# Fitting a nanobody to a PrcB C-terminal domain

The starting design is a 125-residue nanobody that lays its long CDR3 loop along the target's strands, while CDR1 and CDR2 meet a charged helix and nearby loops. The target is a PrcB C-terminal domain-containing protein from Micromonospora.

Target: MPFRTLLHTTRYAGRRRPRPVGLFSVDSREEWAAEWDQPARRTEGEVRWGQELVLFVALGARPSSGFEVTIDQVDLCDMELRVHARESQPSGAVLDILTRPVHAVVIPHLRGVESITLIQRVVTSRD

Starting binder: EVQLVESGGGLVQPGGSLRLSCAASGFTIGYHRMYWVRQAPGKGLEWVSEIEPETDETKYPQSVRGRFTISRDNAKNTLYLQMNSLRPEDTAVYYCAKIAGVFVPPNGRAPFRVRGQGTLVTVSS

Co-folded model of the target and the binder:
């Protein structure tokens, strides 16, 4: 199904503690604003809340630059929403800085969904 | 803790009316798309109304349009379903629902809908 990127960063700047690992859904402006600090919170105006919702995947801490998470497919099969995400790992030189990769996307609000599944895989990237 | 509690069901004659209530706690009802769904005996869940946050736009399937009205009272954090001109085919357990703010671990699965225990509506002579 179609989706669009809302936020794609290697620095989680949200308020959730412990810091998130996995897939989360957000279906209200209030919940999105409570989750994120500025400037990520400014994206709340880019979502048609009630007609759309946000899915985001967070990898958690990574020891360097070069890690990234990308939601590359969202499927509805029967009453199950399947979210596919890939972790890109560095294969070359990196900066030794702590990162927390996140990808947030916007999807249509769907009535017929009973469950949601995260399908996560790892790939190696080259610069 | 997110909780939804339905009430107001009962036995009515065809052509009668009932008003269902859904008391919400653990979240602010006015910020979320809210649903009423029903389950007739031996059947799956059927969507019967929804109300949008921000716009308060309402939507209904053809089977109930003109007879059912969803509304909410944000001060009481309560959702309502006014059911008029009831028919025997409206007999069901009625639930209010919202999409869950879910957490799903890597390669995991979670429920995507929150609903209450339901309230039974029986329409018969």
């Amino acid at each position: 199904m179609p989706f669009r990127t809302l936020l794609h960063t290697t620095r989680y700047a949200g308020r959730r503690r412990p810091r998130p690992v996995g897939l989360f859904s957000v279906d209200s402006r209030e919940e999105w604003a409570a989750e994120w600090d500025q400037p990520a919170r400014r994206t709340e105006g880019e979502v048609r809340w009630g007609q759309e919702l946000v899915l985001f995947v967070a990898l958690g801490a990574r020891p360097s630059s070069g890690f990234e998470v990308t939601i590359d497919q969202v499927d509805l099969c029967d009453m199950e929403l399947r979210v596919h995400a890939r972790e890109s790992q560095p294969s070359g030189a990196v900066l030794d800085i702590l990162t927390r990769p996140v990808h947030a996307v916007v999807i249509p609000h769907l009535r017929g969904v009973e469950s949601i599944t995260l399908i996560q895989r790892v790939v190696t990237s080259r610069d | 803790e997110v909780q939804l509690v339905e009430s107001g069901g009962g036995l009515v004659q065809p052509g009668g009316s009932l008003r269902l209530s859904c008391a919400a706690s653990g979240f602010t009802i006015g910020y979320h798309r809210m649903y009423w769904v029903r389950q007739a005996p031996g059947k799956g869940l059927e969507w019967v109304s929804e109300i949008e946050p921000e716009t308060d736009e309402t939507k209904y399937p053809q089977s109930v349009r003109g007879r059912f009205t969803i509304s909410r009272d944000n001060a009481k954090n309560t959702l309502y379903l006014q059911m008029n001109s009831l028919r025997p085919e409206d007999t069901a357990v009625y639930y209010c629902a919202k999409i869950a703010g879910v957490f799903v671990p890597p390669n995991g699965r979670a429920p995507f809908r929150v609903r209450g225990q339901g309230t039974l509506v029986t329409v018969s002579s």

All structures and binding effects here are computed predictions, not measurements. Numbering runs sequentially along each chain rather than following an antibody scheme. Each step mutates the incumbent, the best binder so far.

## CDR1, CDR2 and the strand contacts

Problem: Is combining Tyr31 to Leu, Lys59 to Ala and Arg109 to Asn expected to enhance or reduce affinity? Tyr31 touches target Glu30, Lys59 lies near target Arg111, and Arg109 bonds to target Glu80 and Ser115.

Solution: Neither is expected, so the incumbent stays. Leu31 still touches Glu30, and Asn109 hydrogen-bonds to target Ile116 and Thr117. Removing repulsion at 59 may offset the lost Glu80 salt bridge.

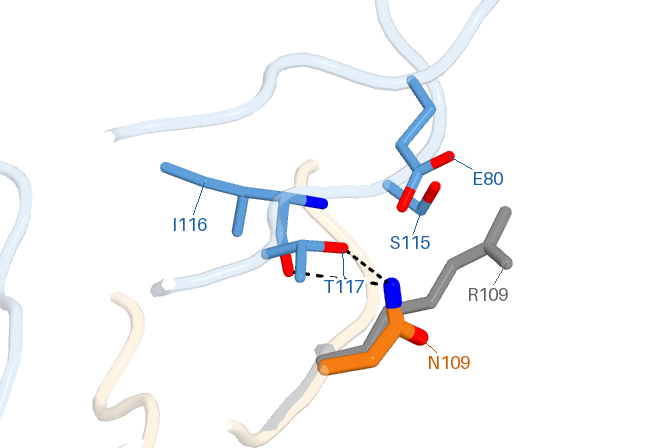
Arg109 to Asn, with the old side chain gray, the new one orange, and target Glu80, Ser115, Ile116 and Thr117 blue. These views use one predicted model apiece and draw its polar contacts as dashes; the description keeps to bonds found in a majority of the models.

Problem: Would ordering Tyr35 to Phe with Pro105 to Leu give me a better binder? Tyr35 hydrogen-bonds to target His109 and touches Arg111; Pro105 grazes target Leu118.

Solution: No, a far worse one is predicted, with no reliable pose. Losing either the hydroxyl or proline's rigidity could be responsible.

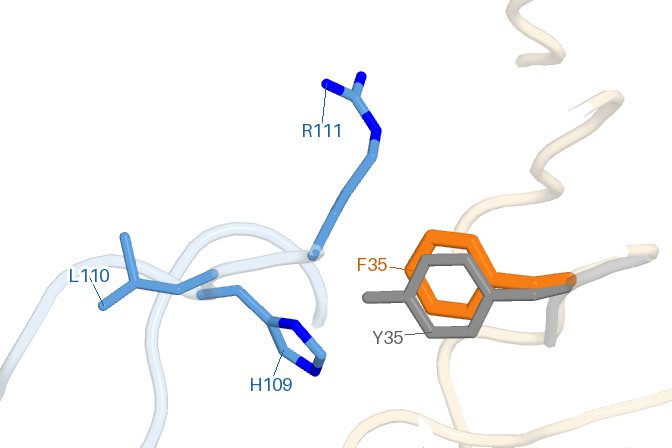
Tyr35 to Phe, overlaid on the incumbent's pose near target His109 and Arg111.

Problem: Does His32 to Lys leave binding better or worse? His32 hydrogen-bonds to target Asp27 and rests against Ser28 and Glu31.

Solution: Neither; predicted binding is about equal, and His32 stays. A new salt bridge to Glu31 may balance lost hydrogen bonds to target Asp27 and Ser25.

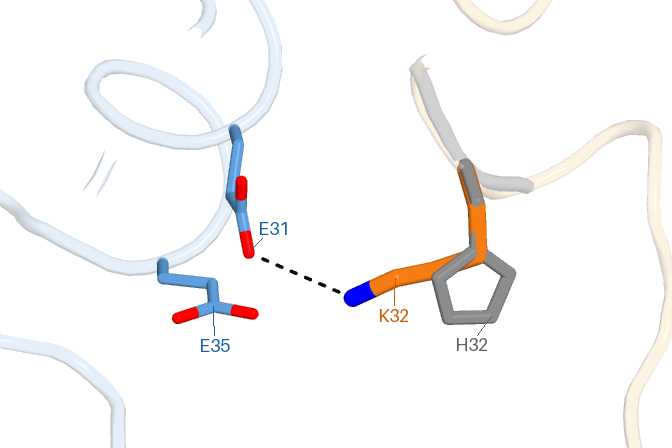
His32 to Lys near target Glu31 and Glu35, with the old binder overlaid on the new pose.

Problem: Is Pro105 to Phe with Asn107 to Arg an improvement or a regression? Pro105 skims target Leu118, while Asn107 hydrogen-bonds to the target backbone at Leu118 and Gln120.

Solution: A large predicted regression, without a dependable pose. Both variants replacing Pro105 fare badly, hinting that it shapes CDR3, though neither isolates it.

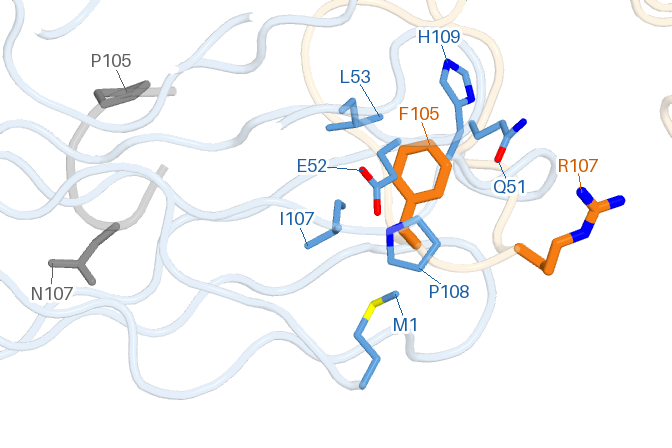
Asn107 to Arg and Pro105 to Phe on the incumbent's pose, with target Gln51, Leu53 and His109.

Problem: I need a binder at least as good as the incumbent. Do Ala100 to Leu, Gly101 to Arg and Arg109 to Lys together clear that bar? Ala100's backbone bonds to target Ser25, Gly101 brushes it, and Arg109 engages target Glu80 and Ser115.

Solution: No, predicted binding falls short. Leu100 keeps the backbone bond and Lys109 the salt bridge, but Arg101 approaches target Arg16, suggesting repulsion.

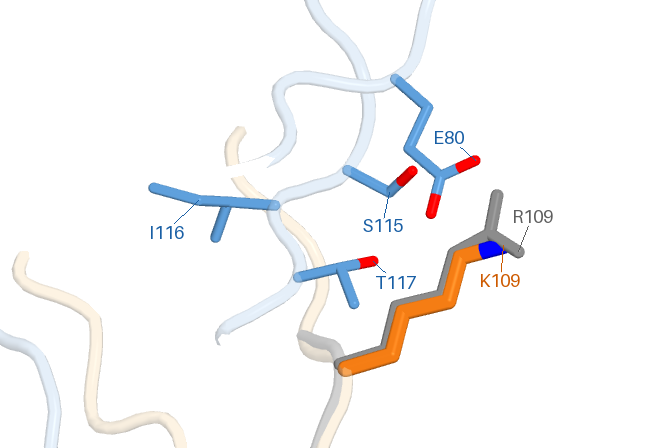
Arg109 to Lys beside target Glu80 and Ser115.

## CDR3's hydrophobic contacts and the surrounding charges

Problem: Is binding better with Val104 to Ile, Arg109 to Lys and Phe112 to Leu? Val104 touches target Leu23, Thr117 and Leu118; Arg109 pairs with target Glu80; Phe112 covers target Val113, Ser115 and Ile116.

Solution: No, it is modelled as about the same, and nothing carries forward. Ile104 and Leu112 keep their backbone bonds and similar hydrophobic contacts. Lys109 loses the salt bridge, which appears dispensable.

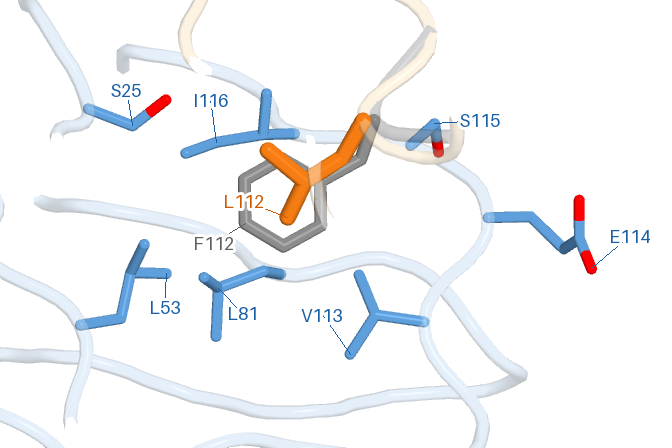
Phe112 to Leu among target Val113, Ser115 and Ile116.

Problem: Should Glu50 to Pro, Phe112 to Thr and Arg113 to Tyr together enhance or reduce affinity? Glu50 and Arg113 form salt bridges with target Arg111 and Glu114, respectively; Phe112 lies against target Val113 and Ile116.

Solution: A sharp reduction is expected, and no trustworthy pose emerges. Proline removes a charge and may distort its strand, while threonine may underfill the hydrophobic patch.

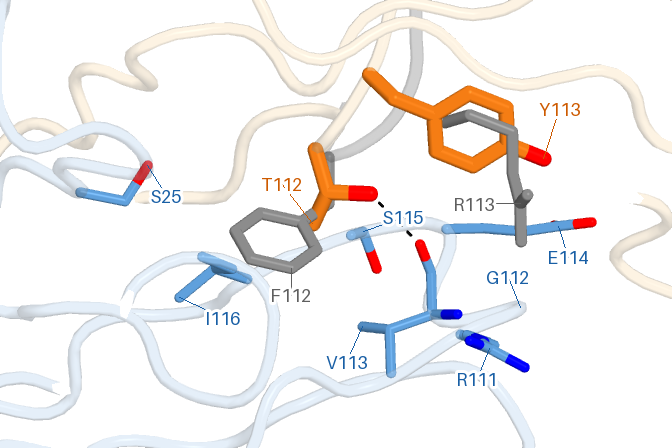
Phe112 to Thr and Arg113 to Tyr, with target Val113, Glu114 and Ile116.

Problem: Would ordering Thr28 to Asn, Glu54 to Gln and Arg109 to Tyr get me a better binder? Thr28 grazes target Glu30, while Glu54 and Arg109 pair with target Arg29 and Glu80.

Solution: No, a worse one is predicted. Asn28 and Gln54 make no lasting contact, and Tyr109 leans on target Thr117. Since earlier variants tolerate losing the Glu80 bridge, the Arg29 bridge may be the costlier loss.

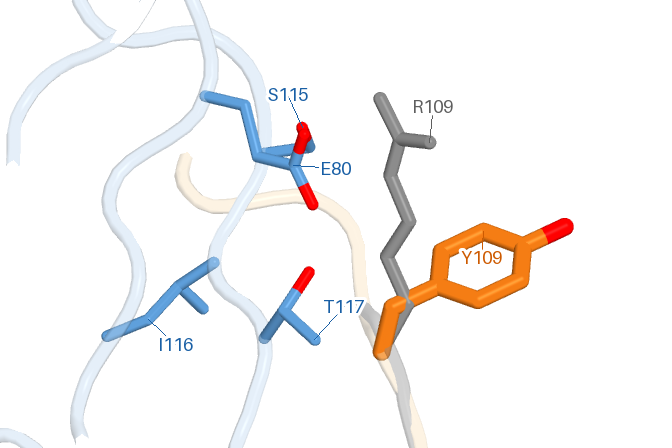
Arg109 to Tyr near target Glu80 and Thr117.

Problem: Does Ile99 to Pro with Val104 to Asp leave binding better or worse? Ile99 touches target His109; Val104 nestles against target Leu23 and Leu118.

Solution: Far worse in the prediction, with the pose uncertain. A charge between leucines is probably costly, and proline may also bend CDR3's base.

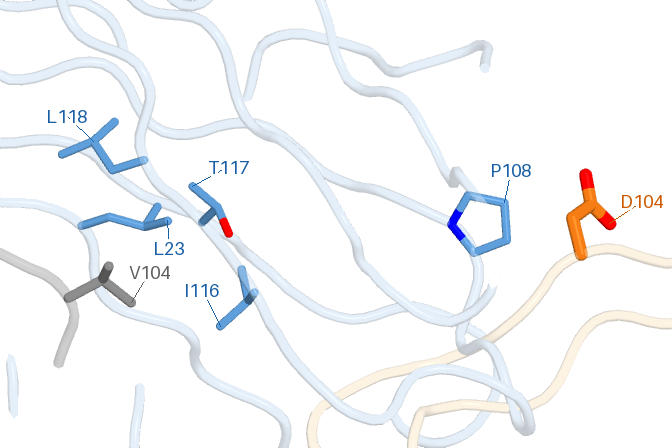
Val104 to Asp, overlaid on the incumbent's pose beside target Leu23 and Leu118.

Problem: Is Arg113 to Phe an improvement or a regression? Arg113 forms a salt bridge with target Glu114.

Solution: A predicted improvement, and the new incumbent. Binder Phe113 settles against target Val113, so hydrophobic contact may repay the lost bridge in this setting.

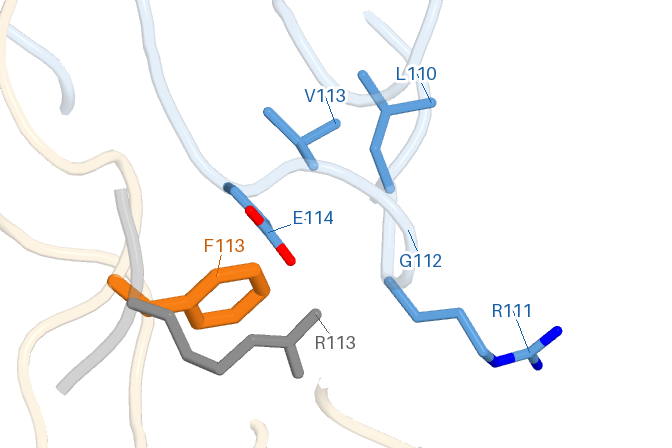
Arg113 to Phe beside target Val113 and Glu114.

## Around the target's helix and His109

Problem: Does combining Tyr31 to His, Arg33 to Leu and Asn107 to Gly at least match the incumbent? Tyr31 touches target Glu30, Arg33 contacts target Gly50 and His109, and Asn107 bonds to target Leu118 and Gln120.

Solution: Yes, it surpasses it in predicted binding, and all three carry forward. His31 adds a backbone hydrogen bond to target Ser28, Leu33 still touches His109, and Gly107 keeps the Leu118 backbone bond. The old side-chain hydrogen bonds seem expendable, but no single mutation can take credit.

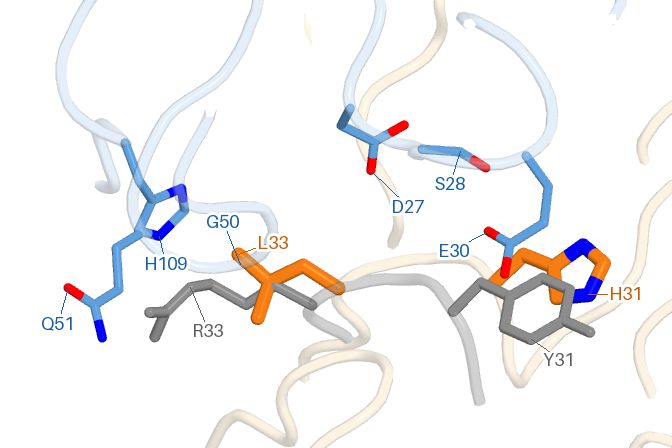
Arg33 to Leu and Tyr31 to His, with target Ser28, Glu30, Gly50 and His109.

Problem: Is binding better with His32 to Gln and Gly101 to Lys? His32 now hydrogen-bonds to target Asp27 and Glu31; Gly101 skims target Ser25.

Solution: No, it is computed to be far worse. Both new residues make only glancing contact. The lost histidine bonds may matter, as may another positive charge near target Arg16.

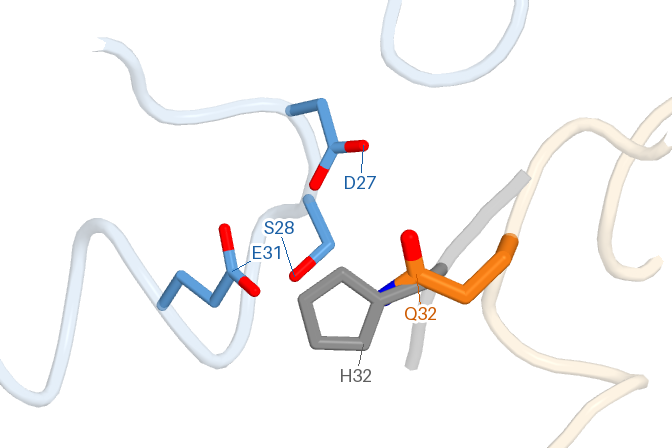
His32 to Gln beside target Asp27, Ser28 and Glu31.

Problem: Are Leu33 to Tyr, Glu50 to Arg and Pro111 to Ser together expected to enhance or reduce affinity? Leu33 touches target His109, Glu50 pairs with target Arg111, and Pro111 brushes target Glu114 through Ile116.

Solution: They are expected to reduce it greatly, leaving no credible pose. Arg50 plausibly repels Arg111. Both variants lacking Glu50 fare badly, though each carries other mutations.

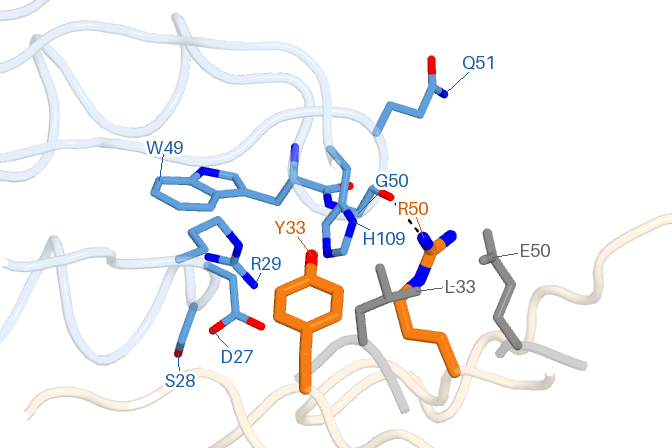
Leu33 to Tyr and Glu50 to Arg, with target Asp27, Gly50 and His109.

## CDR3 beside the target's Phe24

Problem: Would ordering Val102 to Phe give me a better binder? Val102 currently just grazes target Leu23, Phe24 and Ser25.

Solution: No, an equivalent one is predicted, so valine stays. Phe102 meets Phe24, but binder Phe113 leaves target Val113, perhaps cancelling the gain.

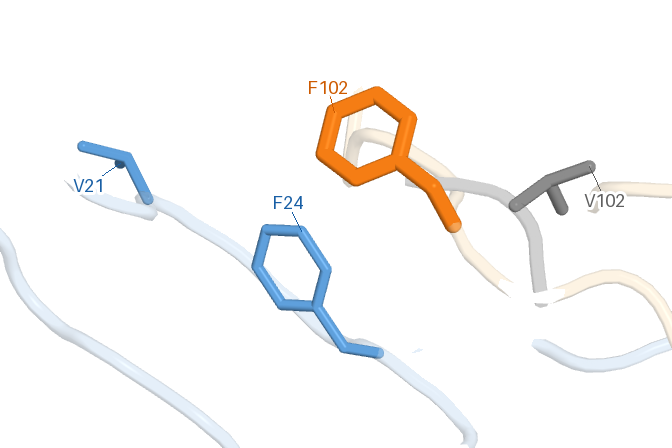
Val102 to Phe near target Val21 and Phe24.

Problem: Does Phe103 to His with Phe113 to Arg leave binding better or worse? Phe103 rests on target Val21 and Phe24, and Phe113 on target Val113.

Solution: Better, by prediction, and both are kept. His103 retains the Phe24 contact and hydrogen-bonds to Val21's backbone. Arg113 regains its bridge to target Glu114 and bonds to target Arg111's backbone, while Tyr35 loses its bond to target His109. Because phenylalanine earlier outperforms arginine at 113, the gain may come from His103 or from the changed surroundings.

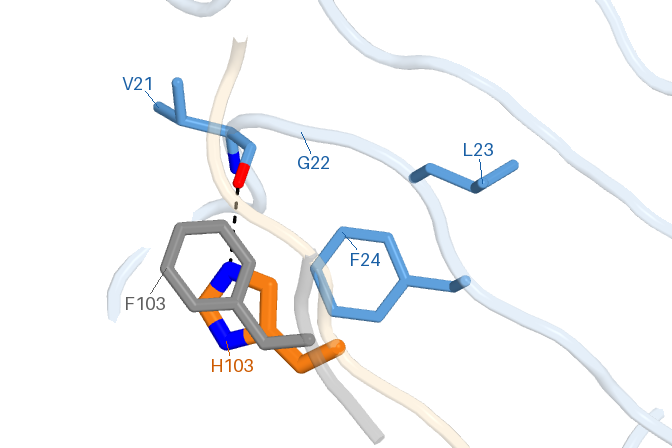
Phe103 to His beside target Val21 and Phe24.

## The whole interface

The best design carries Tyr31 to His, Arg33 to Leu, Phe103 to His and Asn107 to Gly. It has a confidently modelled interface and is predicted to bind far better than the start.

Final binder: EVQLVESGGGLVQPGGSLRLSCAASGFTIGHHLMYWVRQAPGKGLEWVSEIEPETDETKYPQSVRGRFTISRDNAKNTLYLQMNSLRPEDTAVYYCAKIAGVHVPPGGRAPFRVRGQGTLVTVSS

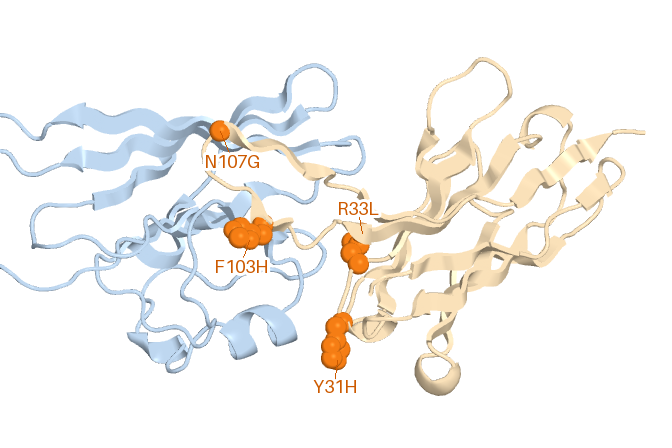
The final complex, with the target pale blue, the binder pale orange and changed side chains as orange spheres.

The predictions favor a CDR3 whose backbone pairs with target Leu23, Ser25, Glu114, Ile116 and Leu118, supported by hydrophobic binder residues at 99, 104 and 112. Histidine suits binder positions 31, 32 and 103, leucine suits 33, and glycine suffices at 107. Glutamates at 50 and 54 complement target Arg111 and Arg29. Binder position 109 is more forgiving, and 113 accepts arginine or phenylalanine.

Although the evidence comes from combined mutations, the predictions disfavor positive charge at binder 50 or 101, an acid at 104, proline at 50 or 99, and replacing Tyr35 or Pro105.